Picture one glutamine near the end of a helix, with its side chain reaching into the solvent and its backbone still open to a partner. Today's story turned around that residue. The target was a thioredoxin-dependent peroxiredoxin, from a family of enzymes that break down peroxides. The binder was a nanobody, a single antibody domain that grips with three loops, CDR1, CDR2 and CDR3.

Every structure here was modelled and every outcome computed; nothing was measured, so read each effect on binding as a prediction.

Target sequence: MAKEPKNVTSFTAYPAPDFVLPSSVGGETSSAALKGSWFVLFFYPTDNTPTCTQEACDFSAALPEFEKLGVKLFGISKDSLKDHEKFIQKYGLRMPLLSDVDTSTINAFGSWTEKKLYGRAYMGTDRSTFIVDARGYVRQVWHKVKVKGHIQDVLESLRHLLKT

Starting nanobody: QVQLQESGGGLVQPGGSLRLSCSASGSVRNILTMGWYRQALGKQRELVANISRSDIEYYIDSVKGRFTISRDNAKNMVYLQMNSLKPEDTAVYFCNARQLLSLNSGYANFYWGQGTQVTVSS

Computed backbone of the complex, before any changes:
Amino acid sequence: MAKEPKNVTSFTAYPAPDFVLPSSVGGETSSAALKGSWFVLFFYPTDNTPTCTQEACDFSAALPEFEKLGVKLFGISKDSLKDHEKFIQKYGLRMPLLSDVDTSTINAFGSWTEKKLYGRAYMGTDRSTFIVDARGYVRQVWHKVKVKGHIQDVLESLRHLLKT
Amino acid sequence: QVQLQESGGGLVQPGGSLRLSCSASGSVRNILTMGWYRQALGKQRELVANISRSDIEYYIDSVKGRFTISRDNAKNMVYLQMNSLKPEDTAVYFCNARQLLSLNSGYANFYWGQGTQVTVSS
Repeated sequence: MAKEPKNVTSFTAYPAPDFVLPSSVGGETSSAALKGSWFVLFFYPTDNTPTCTQEACDFSAALPEFEKLGVKLFGISKDSLKDHEKFIQKYGLRMPLLSDVDTSTINAFGSWTEKKLYGRAYMGTDRSTFIVDARGYVRQVWHKVKVKGHIQDVLESLRHLLKT
Repeated sequence: QVQLQESGGGLVQPGGSLRLSCSASGSVRNILTMGWYRQALGKQRELVANISRSDIEYYIDSVKGRFTISRDNAKNMVYLQMNSLKPEDTAVYFCNARQLLSLNSGYANFYWGQGTQVTVSS
């Protein structure tokens, strides 16, 4: 399922790319301002599609668990802020969504990849999730995420990482 | 947190109109969305319409073209104009606000009014 193994003891931490992105809750969210906080980023292809909606709703429903752990949660896609507002309004999403219209942050995280639809190749966002620690280091990553069970995998990994 | 109070419900015949009002008070900062949900007897509460702080309106399919949401920011009011009412619109209508819980987290929570009954019957 994911490129990276679940077992955090086999994972080599690396600095997360820097970013500054417009936020659905106003202003910008930056990697620099997030220093001192653990956070999770989930990258998804497109607002308002069935799989992306299920993923976003799952993360939103789990927000109390992330808050309890003291971990911030952000979704990222190439959709505009206006698209994010509509998506949030329709499904009642509770976490901020960041807008990466030029895909530079998606690409910097290694999540802008070649995909196929009906045999045609195109570039798109790999459904992926990153755990970033308070120093700004990636401590776990999932690529090519399958939504079923994913939130629980992320929370389990966070609980393990935060214990040590 | 925001406090919400609805008014304007009542009994109306099919094809009639009602206008619901919602007054927001208390802490009214950082409200991202205001709107209306409804709950019919024996059913779960469902979104009807909402409006964002950027004036983006959303309606469920069953009310499009019949209901109109609007707001008056100076009075902290949100309105739902309900036209061409049908028996299936019968429900308790709840005003709702999605308000930031914390600026640092960016997390929002839902806050509710007490509800106002709308009954569409001959």

Residues are counted straight along each chain, not by an antibody numbering scheme.

The glutamine is the target's Q89. In the starting model, CDR2 lay over its helix: the binder's N50 hydrogen-bonded to both the side chain and the backbone of Q89, I56 packed against the helix, and S54 hydrogen-bonded to the target's E85. CDR3 covered the neighbouring loops. There the binder's L100 sat on V25, Y107 sat on L63, E67 and P96, and the backbone of A108 paired with that of R94. This was our first template, and each candidate was compared with the template of its moment.

## I51F, in CDR2

The first candidate carried I51F, next door to N50. The modelled interface improved, and F51 entered the template. Position 51 itself made only slight contact with the target's Q89, before and after. The changes were around it: T33 now packed on Q89, and the backbones of N50 and S54 gained hydrogen bonds to Q89 and E85. Perhaps the larger aromatic ring helped support the loop from behind, an inference from those neighbours rather than from any contact of its own.

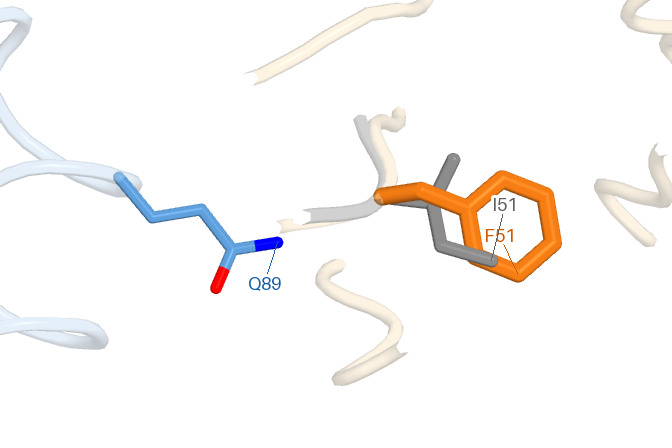
Close-up of I51F beside the target's Q89, with the old side chain in gray, the new one in orange and the target in blue. In every panel, a dashed line is a polar contact in that particular model; some don't hold up in repeat predictions, and the text doesn't count them.

## L100V, in CDR3

Next came L100V, at the spot where CDR3 met the target's V25. This candidate was predicted to bind better, and V100 was carried forward. Both side chains packed on V25, so the greasy contact survived a modest trim. The binder's R98 also gained a hydrogen bond to the backbone of Q89. A smaller side chain may simply have fitted this spot more easily.

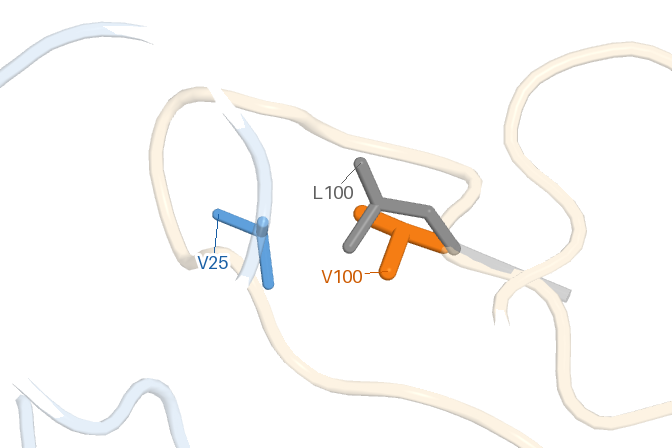
Close-up of L100V against the target's V25.

## T33I, in CDR1

T33I changed a CDR1 residue that rested on Q89. Predicted affinity was lower, and the template stayed as it was. I33 still packed on Q89 and reached I88 as well, yet S52 lost its packing on Q89 and the backbone of S54 lost its hydrogen bond to E85. Isoleucine is bulkier than threonine and has no hydroxyl, which may have suited this polar neighbourhood less well.

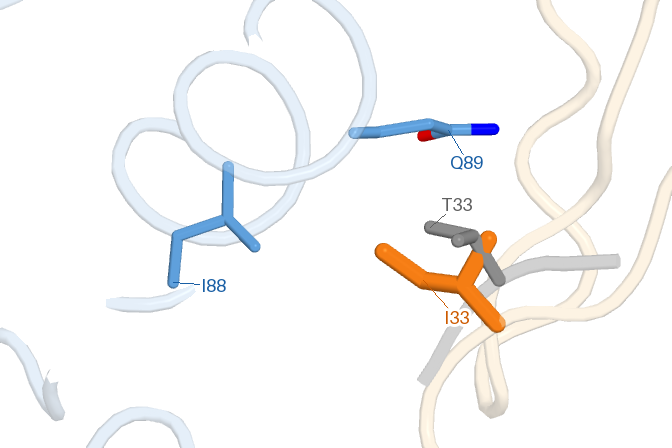
Close-up of T33I near the target's I88 and Q89.

## L32F, also in CDR1

One residue earlier, L32F put an aromatic ring near the target's S24 and V25. By the model, the candidate was about as likely to bind as the template, which was kept. F32 packed on V25 more firmly than L32 had. Against that, R53 lost its hydrogen bond to the backbone of V25, and R98 lost its bond to the backbone of Q89. The gain in greasy contact and the loss of polar contact may have roughly cancelled.

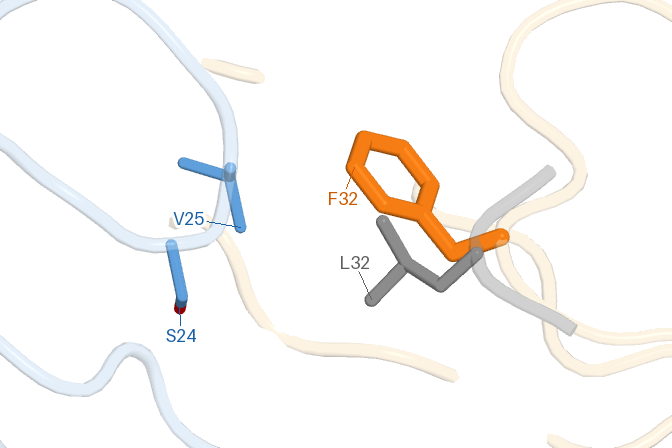
Close-up of L32F near the target's S24 and V25.

## S52Q, in the middle of CDR2

S52Q replaced a small serine with a longer side chain that is also polar. Predicted affinity fell sharply, and the mutation was dropped. S52 had hydrogen-bonded to E85 and packed on both E85 and Q89; Q52 made only slight contact with either. The disturbance spread, too. T33 came off Q89, and N50 lost two of its hydrogen bonds there, one from its backbone and one from its side chain. Since both residues are polar, size is the likelier problem.

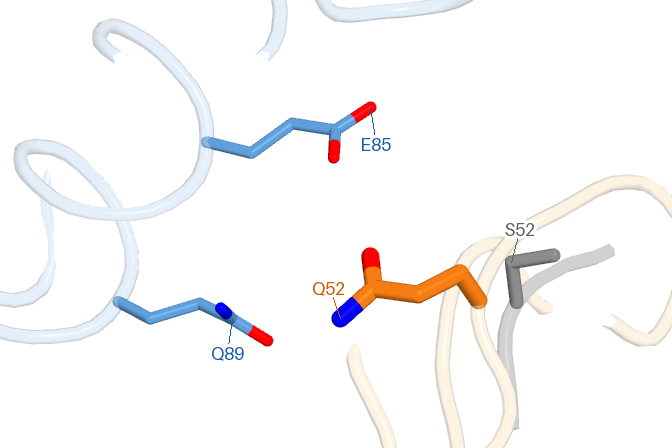
Close-up of S52Q near the target's E85 and Q89, with the old binder laid onto the new pose.

## A108L, in CDR3

A108 sat where the binder's backbone ran alongside the target's R94, and A108L added bulk there. The modelled interface deteriorated, so the alanine stayed. The backbone pairing with R94 survived, and L108 packed on that arginine. But the second hydrogen bond from the backbone of residue 108 disappeared, as did N109's bond to R94 and R53's bond to the backbone of V25. The larger side chain probably crowded a spot that worked mainly through backbone contacts.

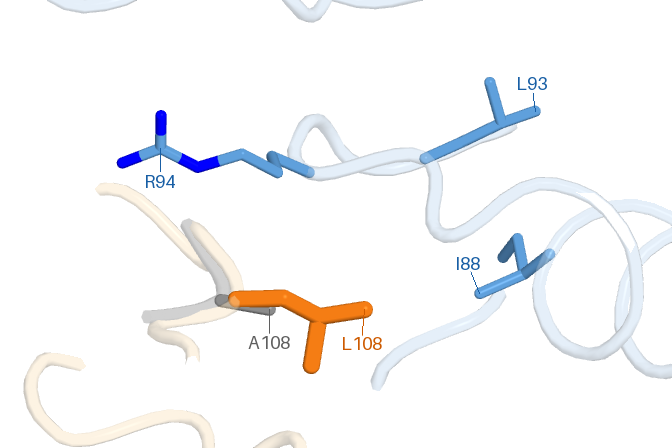
Close-up of A108L near the target's I88, L93 and R94.

## F51A/Y107I, across two loops

This candidate paired F51A in CDR2 with Y107I in CDR3. It was predicted to bind much worse, and neither mutation was kept. A51 made no lasting contact with the target. I107 still packed on L63 and E67, but it lost the tyrosine's hydrogen bonds to the backbones of V71 and L73 and its packing on M95 and P96. The whole pose shifted, and N50 lost much of its hold on Q89. Two mutations moved together, so the fall can't be pinned on either one.

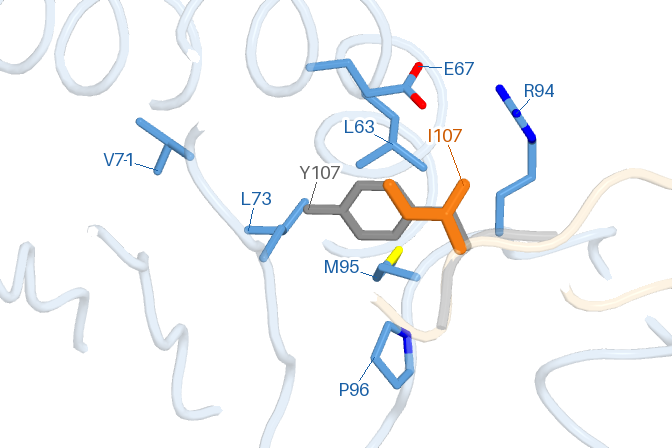
Close-up of the Y107I part of the double mutant, with the target's L63, E67, V71, L73, R94, M95 and P96.

## Y107V/F110P, both in CDR3

Position 107 came up again, this time as Y107V alongside F110P. Predicted affinity was higher, and both mutations joined the template. On paper, that is surprising. V107 kept only the packing on L63, giving up the tyrosine's backbone hydrogen bonds and its other neighbours. P110 made slight contact with R94, where F110 had packed on both G92 and R94. R98 also lost its bond to the backbone of Q89. The listed contacts don't explain the improvement, and the pair was never split, so the credit stays shared.

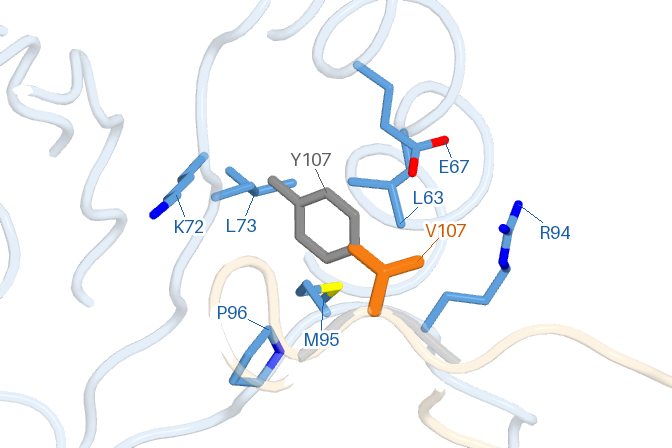
Close-up of the Y107V part of the double mutant, with the target's L63, E67, K72, L73, R94, M95 and P96.

## R98K, in CDR3

R98K exchanged one positively charged side chain for another beside the target's G92. Predicted affinity was essentially unchanged, and the template kept its arginine. Both residues packed on G92, and P110 moved into fuller contact with R94. With the charge preserved and the main contact intact, a flat result is no great surprise.

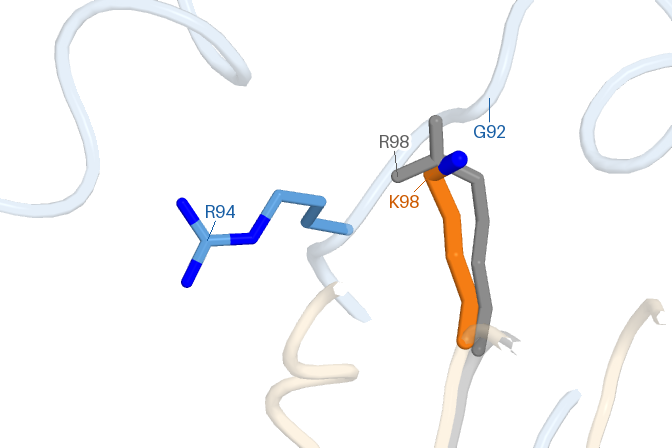
Close-up of R98K near the target's G92 and R94.

## V100W, back at the V25 contact

V100W placed a large aromatic side chain where the valine had settled. The candidate was far less likely to bind, by the model, and V100 remained. W100 still packed on V25. Elsewhere, L47 even gained packing on K90, and P110 on R94. More contact did not mean a better prediction. Together with the earlier leucine-to-valine result, this suggests a spot that is greasy but short of room.

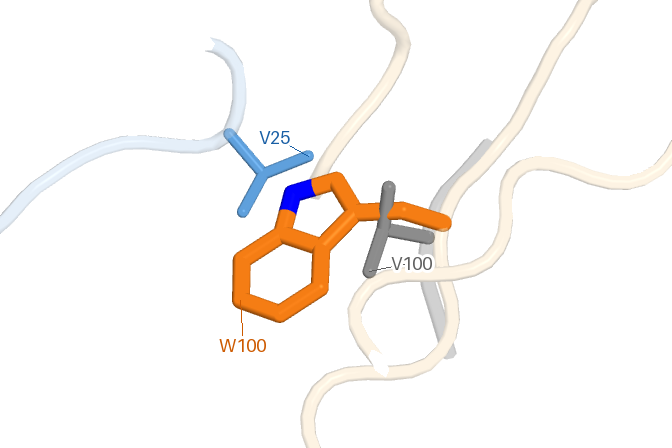
Close-up of V100W against the target's V25.

## N50L, at the central glutamine

N50L took away the side chain that had held Q89 most closely. Predicted affinity dropped steeply, and the asparagine stayed. N50 had packed on Q89 and hydrogen-bonded to its side chain and its backbone. With leucine, the model could not settle on a trustworthy arrangement, so no new contacts can be read. Leucine is similar in size but cannot form side-chain hydrogen bonds, and that loss of polarity is the likely reason.

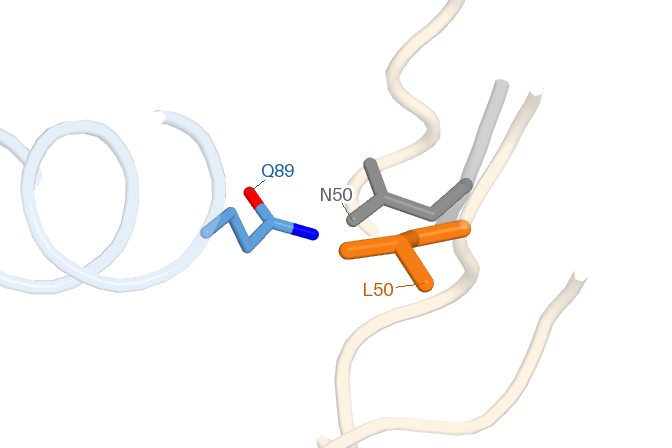
Close-up of N50L beside the target's Q89.

## F51L, in CDR2

F51L kept position 51 greasy but removed the ring. The prediction barely moved, and the template was left alone. L51, like F51, made slight contact with Q89. S52 lost its packing on Q89, while N104 gained a hydrogen bond to K72. An aromatic ring may not be essential here, provided the side chain is large and greasy.

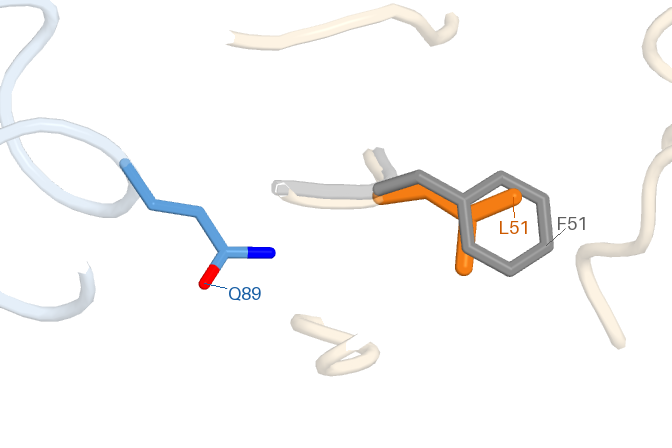
Close-up of F51L beside the target's Q89.

## F51P/Y58F, at either end of CDR2

Here F51P was combined with Y58F. The candidate was predicted to bind far worse, and both mutations were discarded. Y58 had packed on Q89 and K90. In the new model the binder sat somewhere else, with F58 against the target's N107 and P51 touching nothing steadily. Once the pose has moved that far, contacts can't be compared one by one, and the two mutations can't be separated.

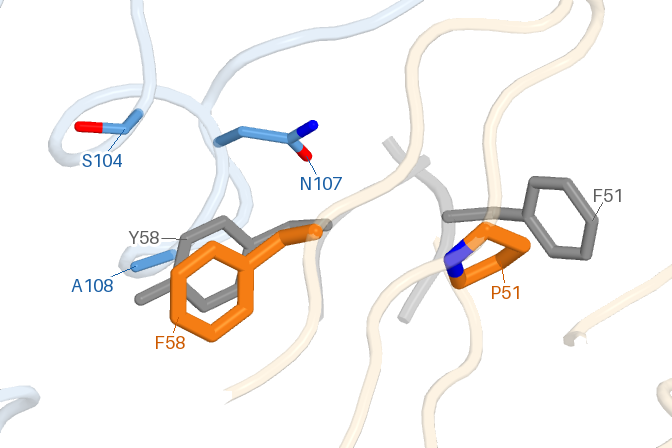
Close-up of Y58F and F51P near the target's S104, N107 and A108, with the old binder laid onto the new pose.

## F51T/S54R, over the acidic residue

F51T came with S54R, which set a positive charge opposite the target's E85. Predicted affinity was lower, and the template held. R54 did form a salt bridge with E85, as opposite charges should. But S54's hydrogen bonds to E85 were gone, and S52 lost its contacts with E85 and Q89. The new charge pair evidently did not make up for the rest, though F51T may have contributed.

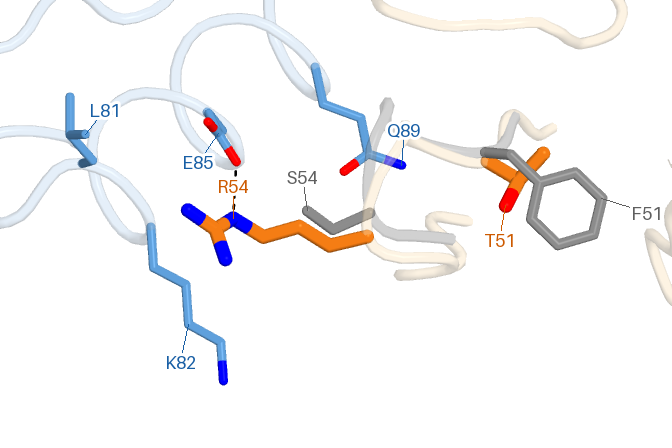
Close-up of S54R and F51T near the target's L81, K82, E85 and Q89.

## S54I/Y58F, again in CDR2

S54I was joined by Y58F. The modelled interface deteriorated badly, and neither mutation was kept. I54 only grazed K82 and E85, where S54 had made hydrogen bonds to E85. S52 also lost its contacts with E85, although R53 formed a salt bridge there. F58 packed on Q89 and K90 just as Y58 had. Greasy isoleucine was a poor match for an acidic partner, but the share due to Y58F remains unknown.

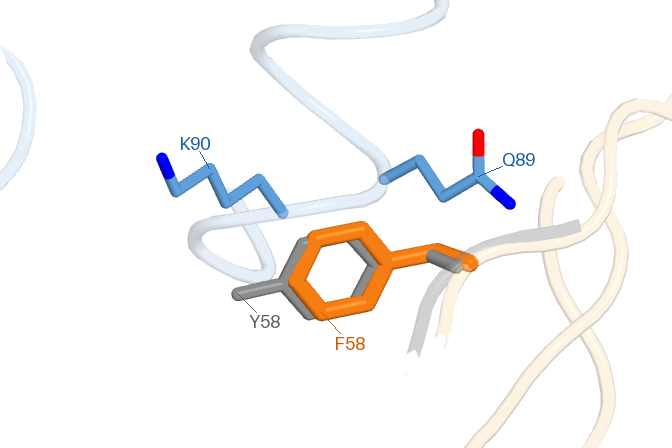
Close-up of the Y58F part of the double mutant, near the target's Q89 and K90.

## S52Q, on the later template

S52Q returned, now with V107 and P110 in the background. Predicted affinity again fell sharply, and S52 stayed. This time the model gave no dependable placement, so there are no new contacts to interpret. The repeat still tells us something: the changed CDR3 did not make room for glutamine.

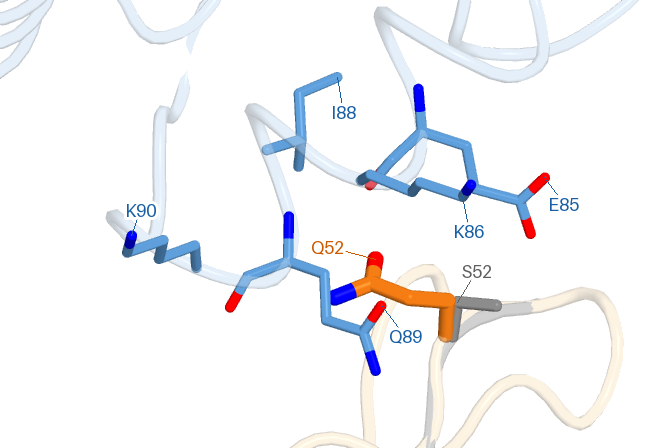
Close-up of S52Q near the target's E85, K86, I88, Q89 and K90, with the variant laid onto the earlier design's pose.

## Where the design ended

The best design was the template carrying I51F, L100V, Y107V and F110P. It was predicted to bind far better than the starting nanobody, in a confidently modelled pose.

Final nanobody: QVQLQESGGGLVQPGGSLRLSCSASGSVRNILTMGWYRQALGKQRELVANFSRSDIEYYIDSVKGRFTISRDNAKNMVYLQMNSLKPEDTAVYFCNARQVLSLNSGVANPYWGQGTQVTVSS

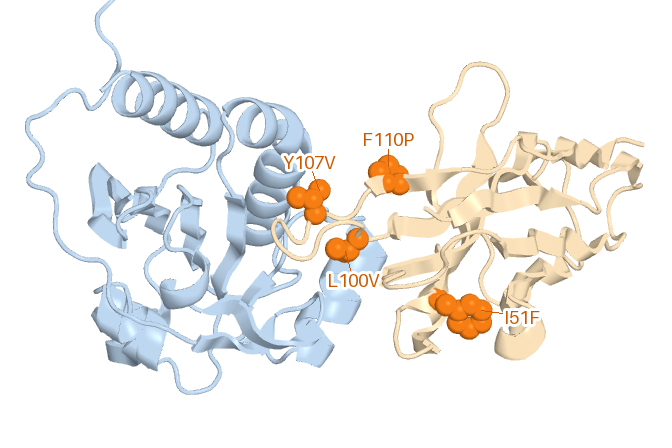
The whole final complex, with the target in pale blue, the binder in pale orange and the side chains that differ from the start as orange spheres.

## What this target wants from a binder

The predictions favor a polar, compact CDR2 over the target's helix. Keep asparagine at 50 for Q89. Keep serine at 52, since glutamine failed on two templates. Serine at 54 suits E85; arginine and isoleucine both did worse there, though always with a second mutation. At 51, choose a large greasy residue: phenylalanine beat isoleucine and leucine matched it, while alanine, threonine and proline appeared only in weaker pairs. Leave Y58 alone for now, because phenylalanine was never tested by itself.

In CDR1, threonine at 33 is favored beside Q89, while position 32 accepts leucine or phenylalanine near V25.

In CDR3, put a small greasy residue at 100 against V25, and avoid tryptophan. Keep 108 small so that the backbone can pair with R94. Either positive side chain serves at 98. Valine at 107 with proline at 110 is favored as a pair, for reasons the contacts leave open.

Above all, avoid bulk where the fit is close, and don't count on one new contact, even a salt bridge, to repay a disturbed network around Q89 and E85.